Biochemist: The target is a DsrE family protein from Pseudonocardia: MSSDRPVRVVVQHDTIDRDAVRAVTNLLRALPGARVRLVLHGPAVLTSRADLTELDDLPPEAEVVACRTALRDRGIDPADLRPDVGTVPSGVAEVVQLQHDGWSYLRV

The starting nanobody, numbered sequentially along its chain, is: QVQLQESGGGLVQAGGSLRLSCAASGSIDSGNPGGWYRQAPGKLRELVAAILSGDRTVYADSVKGRFTISRDNAKNTVYLQMNSLKAEDTAVYYCNAVDTESEIRFAYWGQGTQVTVSS

Structural biologist: None of these binders has been made or tested, so every structure and binding effect here is a prediction.

Biochemist: After Val98Trp in CDR3, does the nanobody bind more or less avidly?

Structural biologist: Far less avidly, the predictions suggest. Val98 only grazes target Pro83 and Val85, and with tryptophan the binder has no reliable placement. The large indole may simply not fit, so the starting design remains the parent sequence.

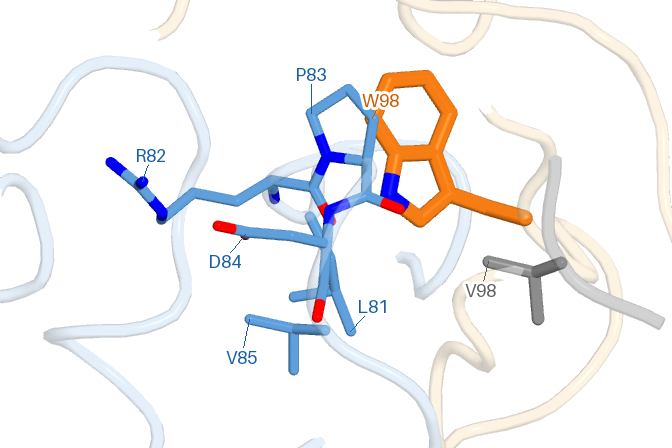
Val98Trp overlaid on the parent pose near target Pro83 and Val85, with the old side chain gray, the new one orange and target residues blue. The close-ups each come from a single predicted structure, whose polar contacts are dashed; only those that persist from model to model count as bonds in the text.

Biochemist: Would Glu103Tyr, also in CDR3, be preferred over the parent sequence?

Structural biologist: No, neither is predicted to bind better, so glutamate stays. Both residues rest against target Pro89 and hydrogen-bond to target Arg68 through their backbone, which may explain why this side-chain change matters so little.

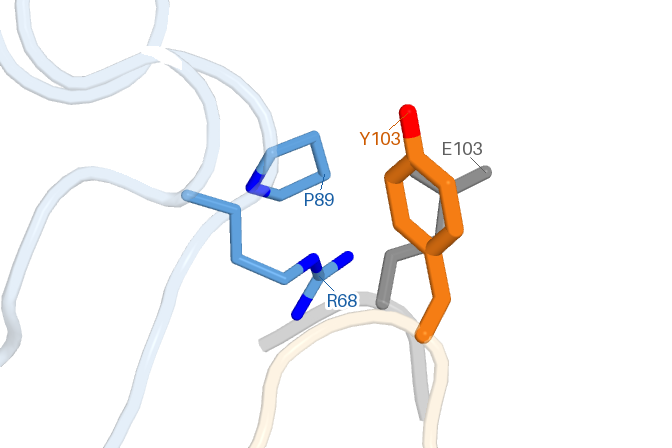
Glu103Tyr with target Arg68 and Pro89.

Biochemist: Would Pro33Leu in CDR1 compromise the hold on the target?

Structural biologist: Yes, it is predicted to, and we keep the parent. Pro33 sits against Ala79 and Pro83 in a target loop, whereas the leucine variant has no dependable pose. A longer, branched side chain may crowd that loop.

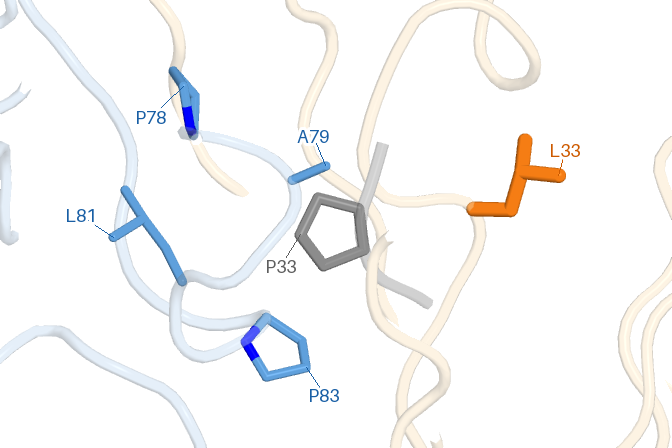
Pro33Leu overlaid on the parent pose near target Ala79 and Pro83.

Biochemist: Is the Arg105His variant, in CDR3, a poorer binder?

Structural biologist: No, it is predicted to be a better one, and it becomes the parent sequence. Arg105 puts a positive charge near target Arg68. Histidine, mostly neutral, hydrogen-bonds to both Arg68 and Thr87 while keeping the backbone pairing with Thr87 in a target strand. Trading repulsion for hydrogen bonds probably outweighs the lost contact between binder Val58 and target Ala50.

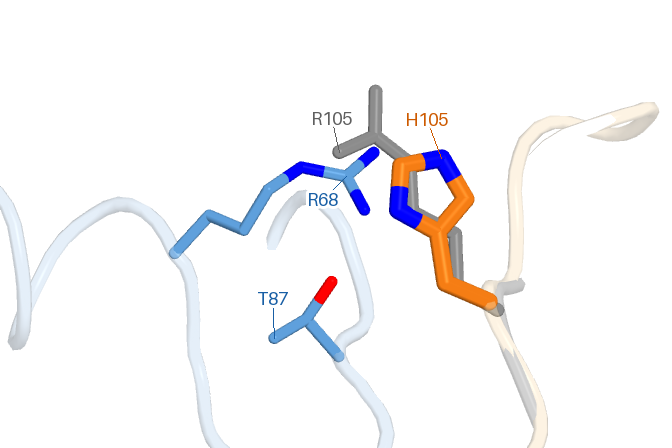
Arg105His with target Arg68 and Thr87.

Biochemist: Does Ser53His in CDR2 make binding more or less avid?

Structural biologist: Less avid, by prediction, so serine stays. Ser53 hydrogen-bonds to target Asp80 and, backbone to backbone, to target Ala79. Histidine still touches Ala79 but makes neither bond, and binder Pro33 loses its Ala79 contact. The ring seems unable to replace a short hydroxyl group.

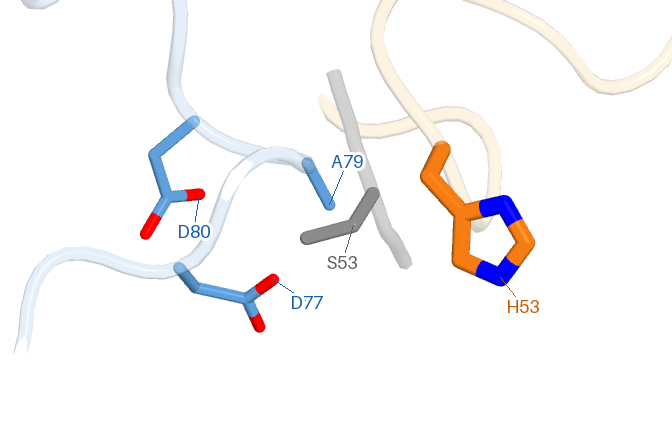
Ser53His with target Asp77, Ala79 and Asp80.

Biochemist: Would Pro33Ala/Gly34Ala in CDR1 be preferred for engaging the target?

Structural biologist: Yes, it is expected to bind better, and both mutations carry forward. Ala33 keeps the contact with target Pro83 but gives up Ala79, while position 34 only brushes Pro83 before and after. Framework Trp109 gains a contact with target Pro60. The binder loop may settle more favorably, but this design cannot assign credit to either mutation.

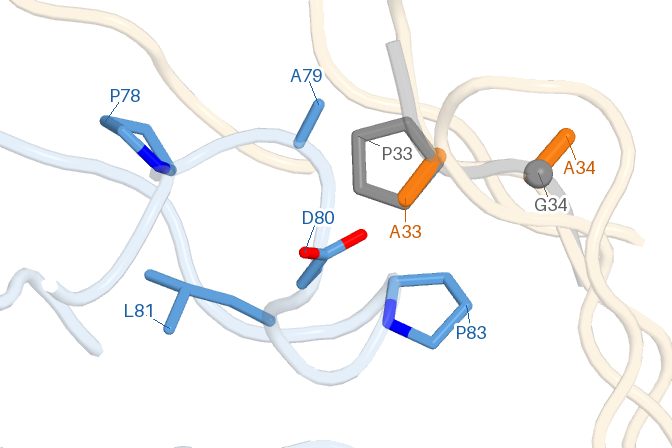
Pro33Ala/Gly34Ala with target Ala79, Asp80 and Pro83.

Biochemist: Would Ser53Lys loosen the hold?

Structural biologist: Yes, the modelled hold weakens, and the parent stands. Lysine could in principle pair with target Asp80, but it only leans against target Ala79, and both of serine's hydrogen bonds disappear. Geometry seems to matter more here than complementary charge.

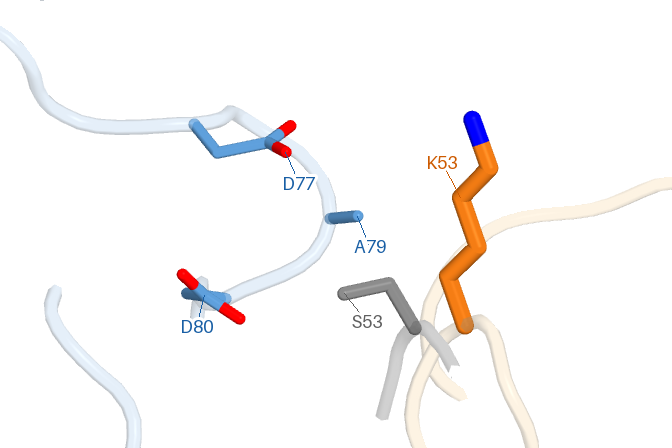
Ser53Lys with target Asp77, Ala79 and Asp80.

Biochemist: Is Ser53Gly/Ala97Ile, spanning CDR2 and CDR3, a poorer binder?

Structural biologist: Yes, it is computed to be poorer, so neither mutation is kept. Gly53 retains the backbone bond to target Ala79 but has no hydroxyl for Asp80. Ala97 skims target Pro83, while isoleucine makes no consistent contact. Binder Val98 and His105 gain packing with target Pro83 and Thr87, respectively, without compensating. Losing the Asp80 bond fits the other serine replacements, but Ile97 could share the blame.

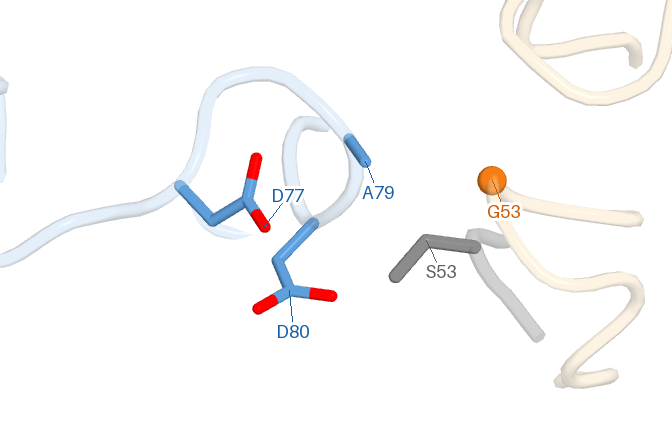
Ser53Gly with target Asp77, Ala79 and Asp80.

Biochemist: With His105Arg in the current parent, is binding more or less avid?

Structural biologist: Less avid, the model suggests, so histidine stays. Arginine keeps the backbone pairing with target Thr87, contacts Gly86 and bonds to the Pro78 backbone, but it loses histidine's side-chain bonds and again puts like charge beside target Arg68. Binder Val58 and Val98 gain contacts, while Ser53 loses both hydrogen bonds and Glu103 loses its bond to Arg68. The added packing apparently cannot repay those costs.

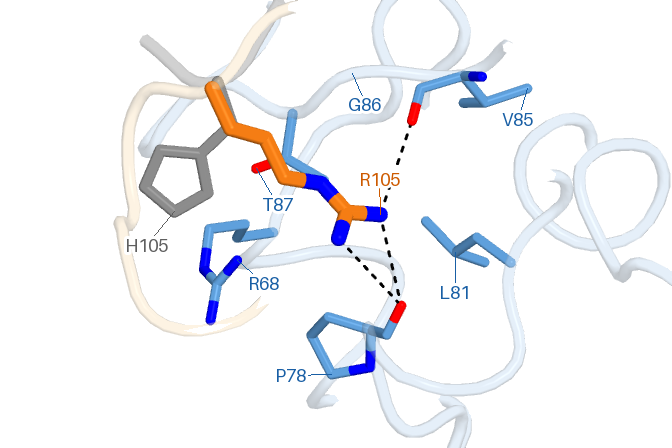
His105Arg with target Arg68, Pro78, Gly86 and Thr87.

Biochemist: Would His105Leu be preferred over the parent sequence?

Structural biologist: No, the parent is predicted to bind far better and is retained. The leucine variant cannot be placed with confidence. Its side chain cannot hydrogen-bond to target Arg68 or Thr87, which suggests that avoiding positive charge is not enough here.

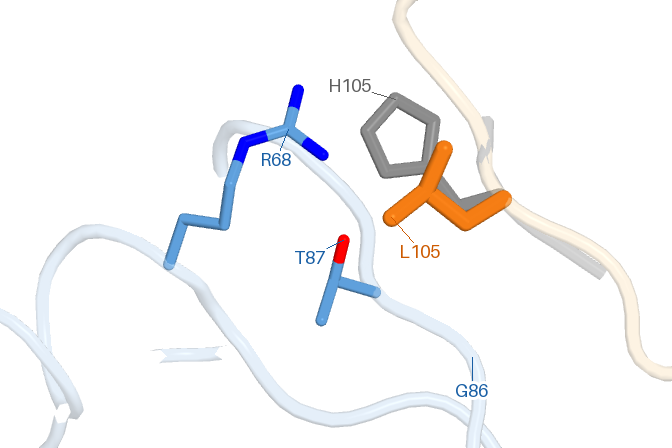
His105Leu with target Arg68, Gly86 and Thr87.

Biochemist: Would Ala97Ile/Glu103Tyr compromise the hold?

Structural biologist: Yes, severely in the prediction, so both are dropped. In the parent, Ala97 lightly touches target Pro83 and the Glu103 backbone bonds to target Arg68, but the variant has no trustworthy pose. Tyr103 alone was neutral in an earlier parent, and both designs with Ile97 fare poorly. That casts suspicion on isoleucine without isolating it.

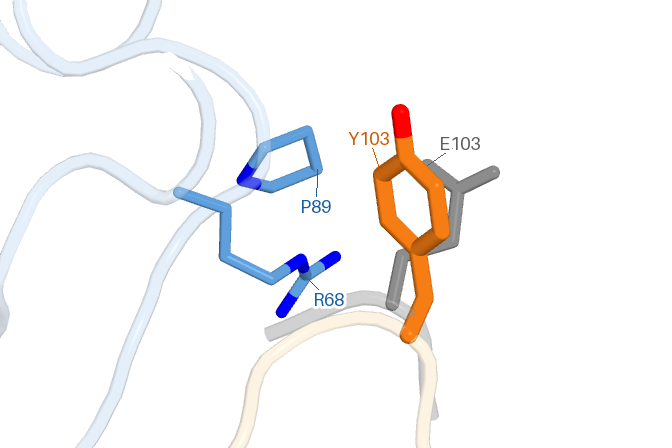
Glu103Tyr with target Arg68 and Pro89.

Biochemist: Is Asn96Tyr, at the base of CDR3, a poorer binder?

Structural biologist: Yes, far poorer by prediction, and asparagine stays. Asn96 nestles against target Pro83 and Asp84 and hydrogen-bonds to the Pro83 backbone. With tyrosine no convincing complex emerges, perhaps because the ring cannot fit or reproduce that close polar contact.

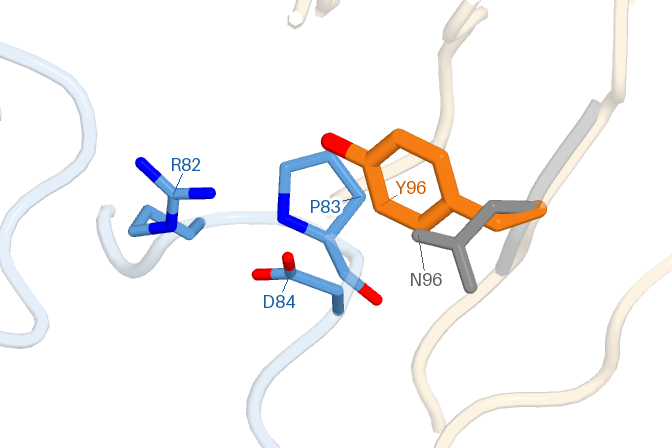
Asn96Tyr overlaid on the parent pose near target Arg82, Pro83 and Asp84.

Biochemist: After Asn96Ile/Glu103Gln, is binding more or less avid?

Structural biologist: Far less avid, the model indicates, so the parent is unchanged. Ile96 still lies against target Pro83 and Asp84 but loses the hydrogen bond, and binder Trp109 loses its Asp84 contact. Gln103 keeps the backbone bond to target Arg68 and adds contact with Pro89. Losing the amide at 96 is the likelier cause, though the mutations are not separated.

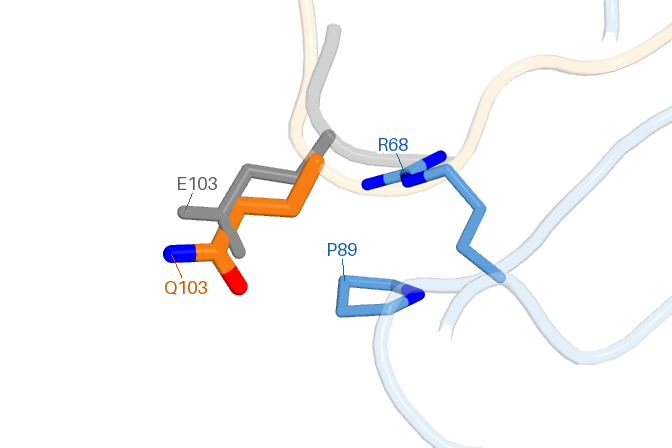
Glu103Gln with target Arg68 and Pro89.

Biochemist: Would Ala50Pro in CDR2 be preferred for engaging the target?

Structural biologist: Yes, it is predicted to bind far better and becomes the parent sequence. The binder's alanine contacts target Pro83, while proline reaches both Pro83 and the target's own Ala50. Framework Leu47 also gains contact with Pro83. The compact ring probably fills out this nonpolar patch. Binder Asn96 gives up its bond to the Pro83 backbone, but in this parent it bonds to the neighboring Asp84 backbone.

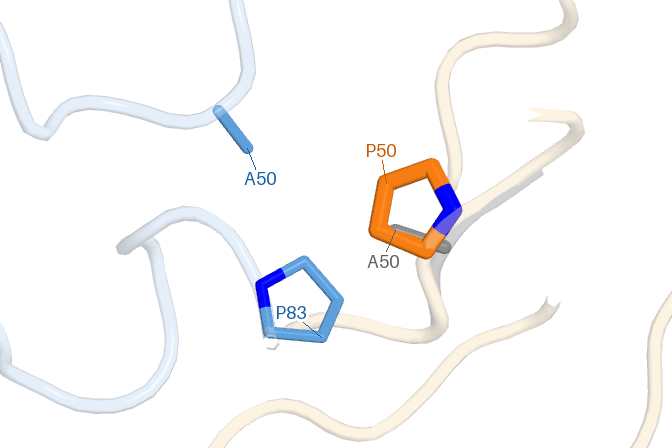
Binder Ala50Pro with target Ala50 and Pro83.

Biochemist: With Pro50 in place, would His105Arg compromise the hold?

Structural biologist: Yes, the predicted loss is large, and histidine stays. Arginine only grazes target Val65, Gly86 and Thr87, losing the bonds to Arg68 and Thr87, including the backbone pairing. Binder Asn96 shifts its bond from target Asp84 back to Pro83, and Trp109 loses a bond to the target Pro60 backbone, although Val58 gains contact with target Asp51. Histidine seems to help seat the wider interface.

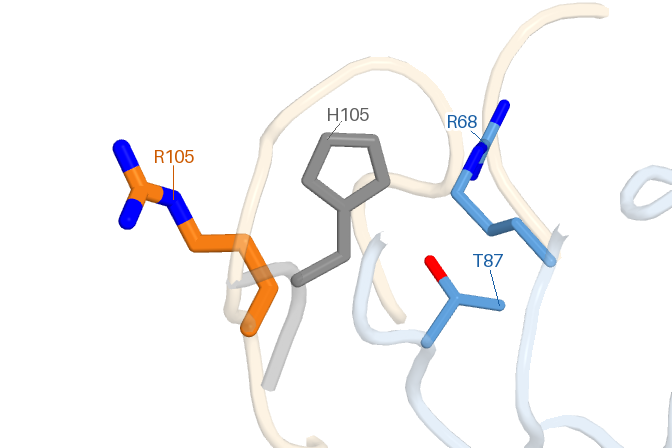
His105Arg with target Arg68 and Thr87.

Biochemist: Is Ala107Thr in CDR3 a poorer binder than the parent sequence?

Structural biologist: Yes, it is modelled as poorer, so we keep alanine. Threonine retains the contact with target Asp84 and adds Val85, but binder Leu47 loses target Pro83 and Trp109 loses its bond to target Pro60. The branched side chain may nudge the framework away.

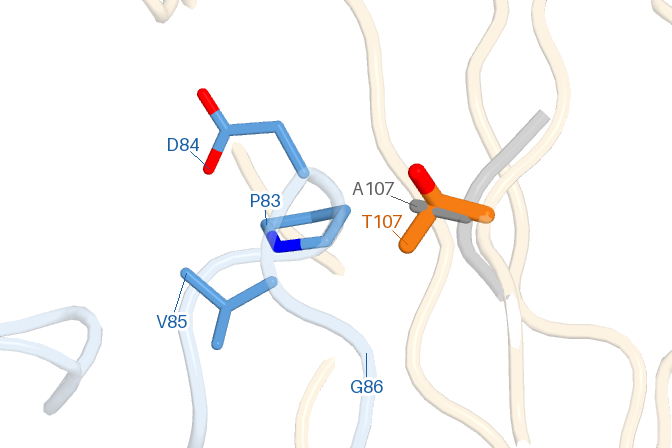
Ala107Thr with target Pro83, Asp84, Val85 and Gly86.

Biochemist: Does Arg56Lys in CDR2 make binding more or less avid?

Structural biologist: Apparently neither; predicted binding looks unchanged, and arginine stays. Arg56 forms a salt bridge with target Asp80, which lysine only just reaches. That bridge may contribute little, or the retained positive charge may suffice.

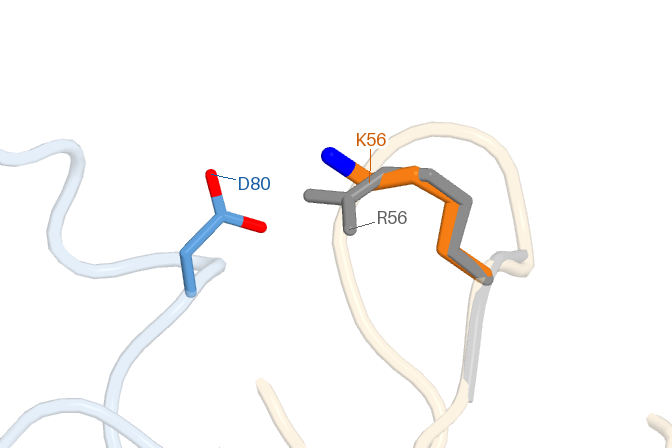
Arg56Lys with target Asp80.

Biochemist: Would Ala34Gly be preferred over the parent sequence?

Structural biologist: No, the parent is predicted to bind far better, so alanine stays. Both residues make only glancing contact with target Pro83, which cannot explain the difference. With glycine, however, binder Ala33 loses Pro83, and Asn96 lets go of target Asp84 and bonds to the Pro83 backbone instead. This mutation isolates position 34 and suggests that its methyl group steadies the binder's local structure.

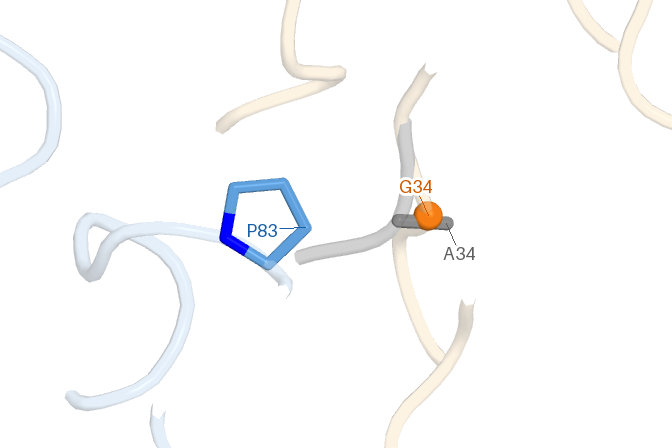
Ala34Gly with target Pro83.

Biochemist: Which design comes out best overall?

Structural biologist: The one carrying Pro33Ala/Gly34Ala/Ala50Pro/Arg105His, which has a confidently modelled interface and is predicted to bind far better than the start. Its sequence is: QVQLQESGGGLVQAGGSLRLSCAASGSIDSGNAAGWYRQAPGKLRELVAPILSGDRTVYADSVKGRFTISRDNAKNTVYLQMNSLKAEDTAVYYCNAVDTESEIHFAYWGQGTQVTVSS

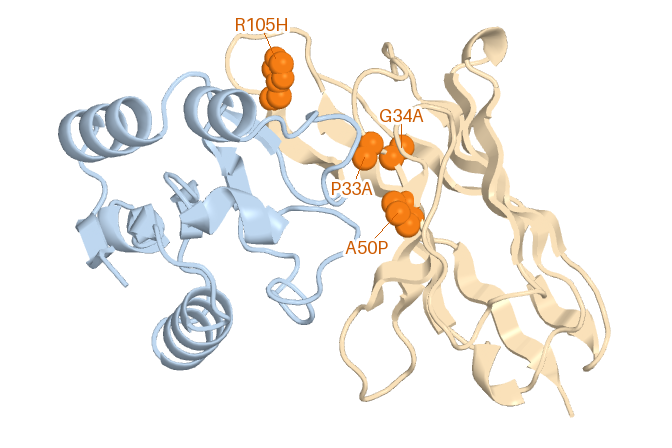
The final complex, with the target pale blue, the binder pale orange and side chains that differ from the start as orange spheres.

Biochemist: What does this target want from a binder?

Structural biologist: The predictions favor a close fit around the target loop from Ala79 to Asp84. Binder Ala33, Leu47 and Pro50 give Pro83 compact nonpolar partners, Tyr37 and Asn96 hydrogen-bond to Asp84, and Ser53 offers Asp80 a short hydroxyl. Behind these contacts, alanine is favored over glycine at binder position 34.

Along the target strand, the predictions favor histidine at binder position 105, bonding to Arg68 and Thr87. Binder Ile104 covers target Val88, Phe106 meets Arg37 and Val65, and framework Leu44, Arg45 and Trp109 lie against Asp57 and Pro60, though none of these five is varied.

The binder tolerates lysine at 56 and, in the starting design, tyrosine at 103. The predictions argue against arginine or leucine at 105, replacing Ser53 or Asn96, and extra bulk at 33, 98, 107 and possibly 97. Added contacts are not enough when they come at the expense of the existing fit.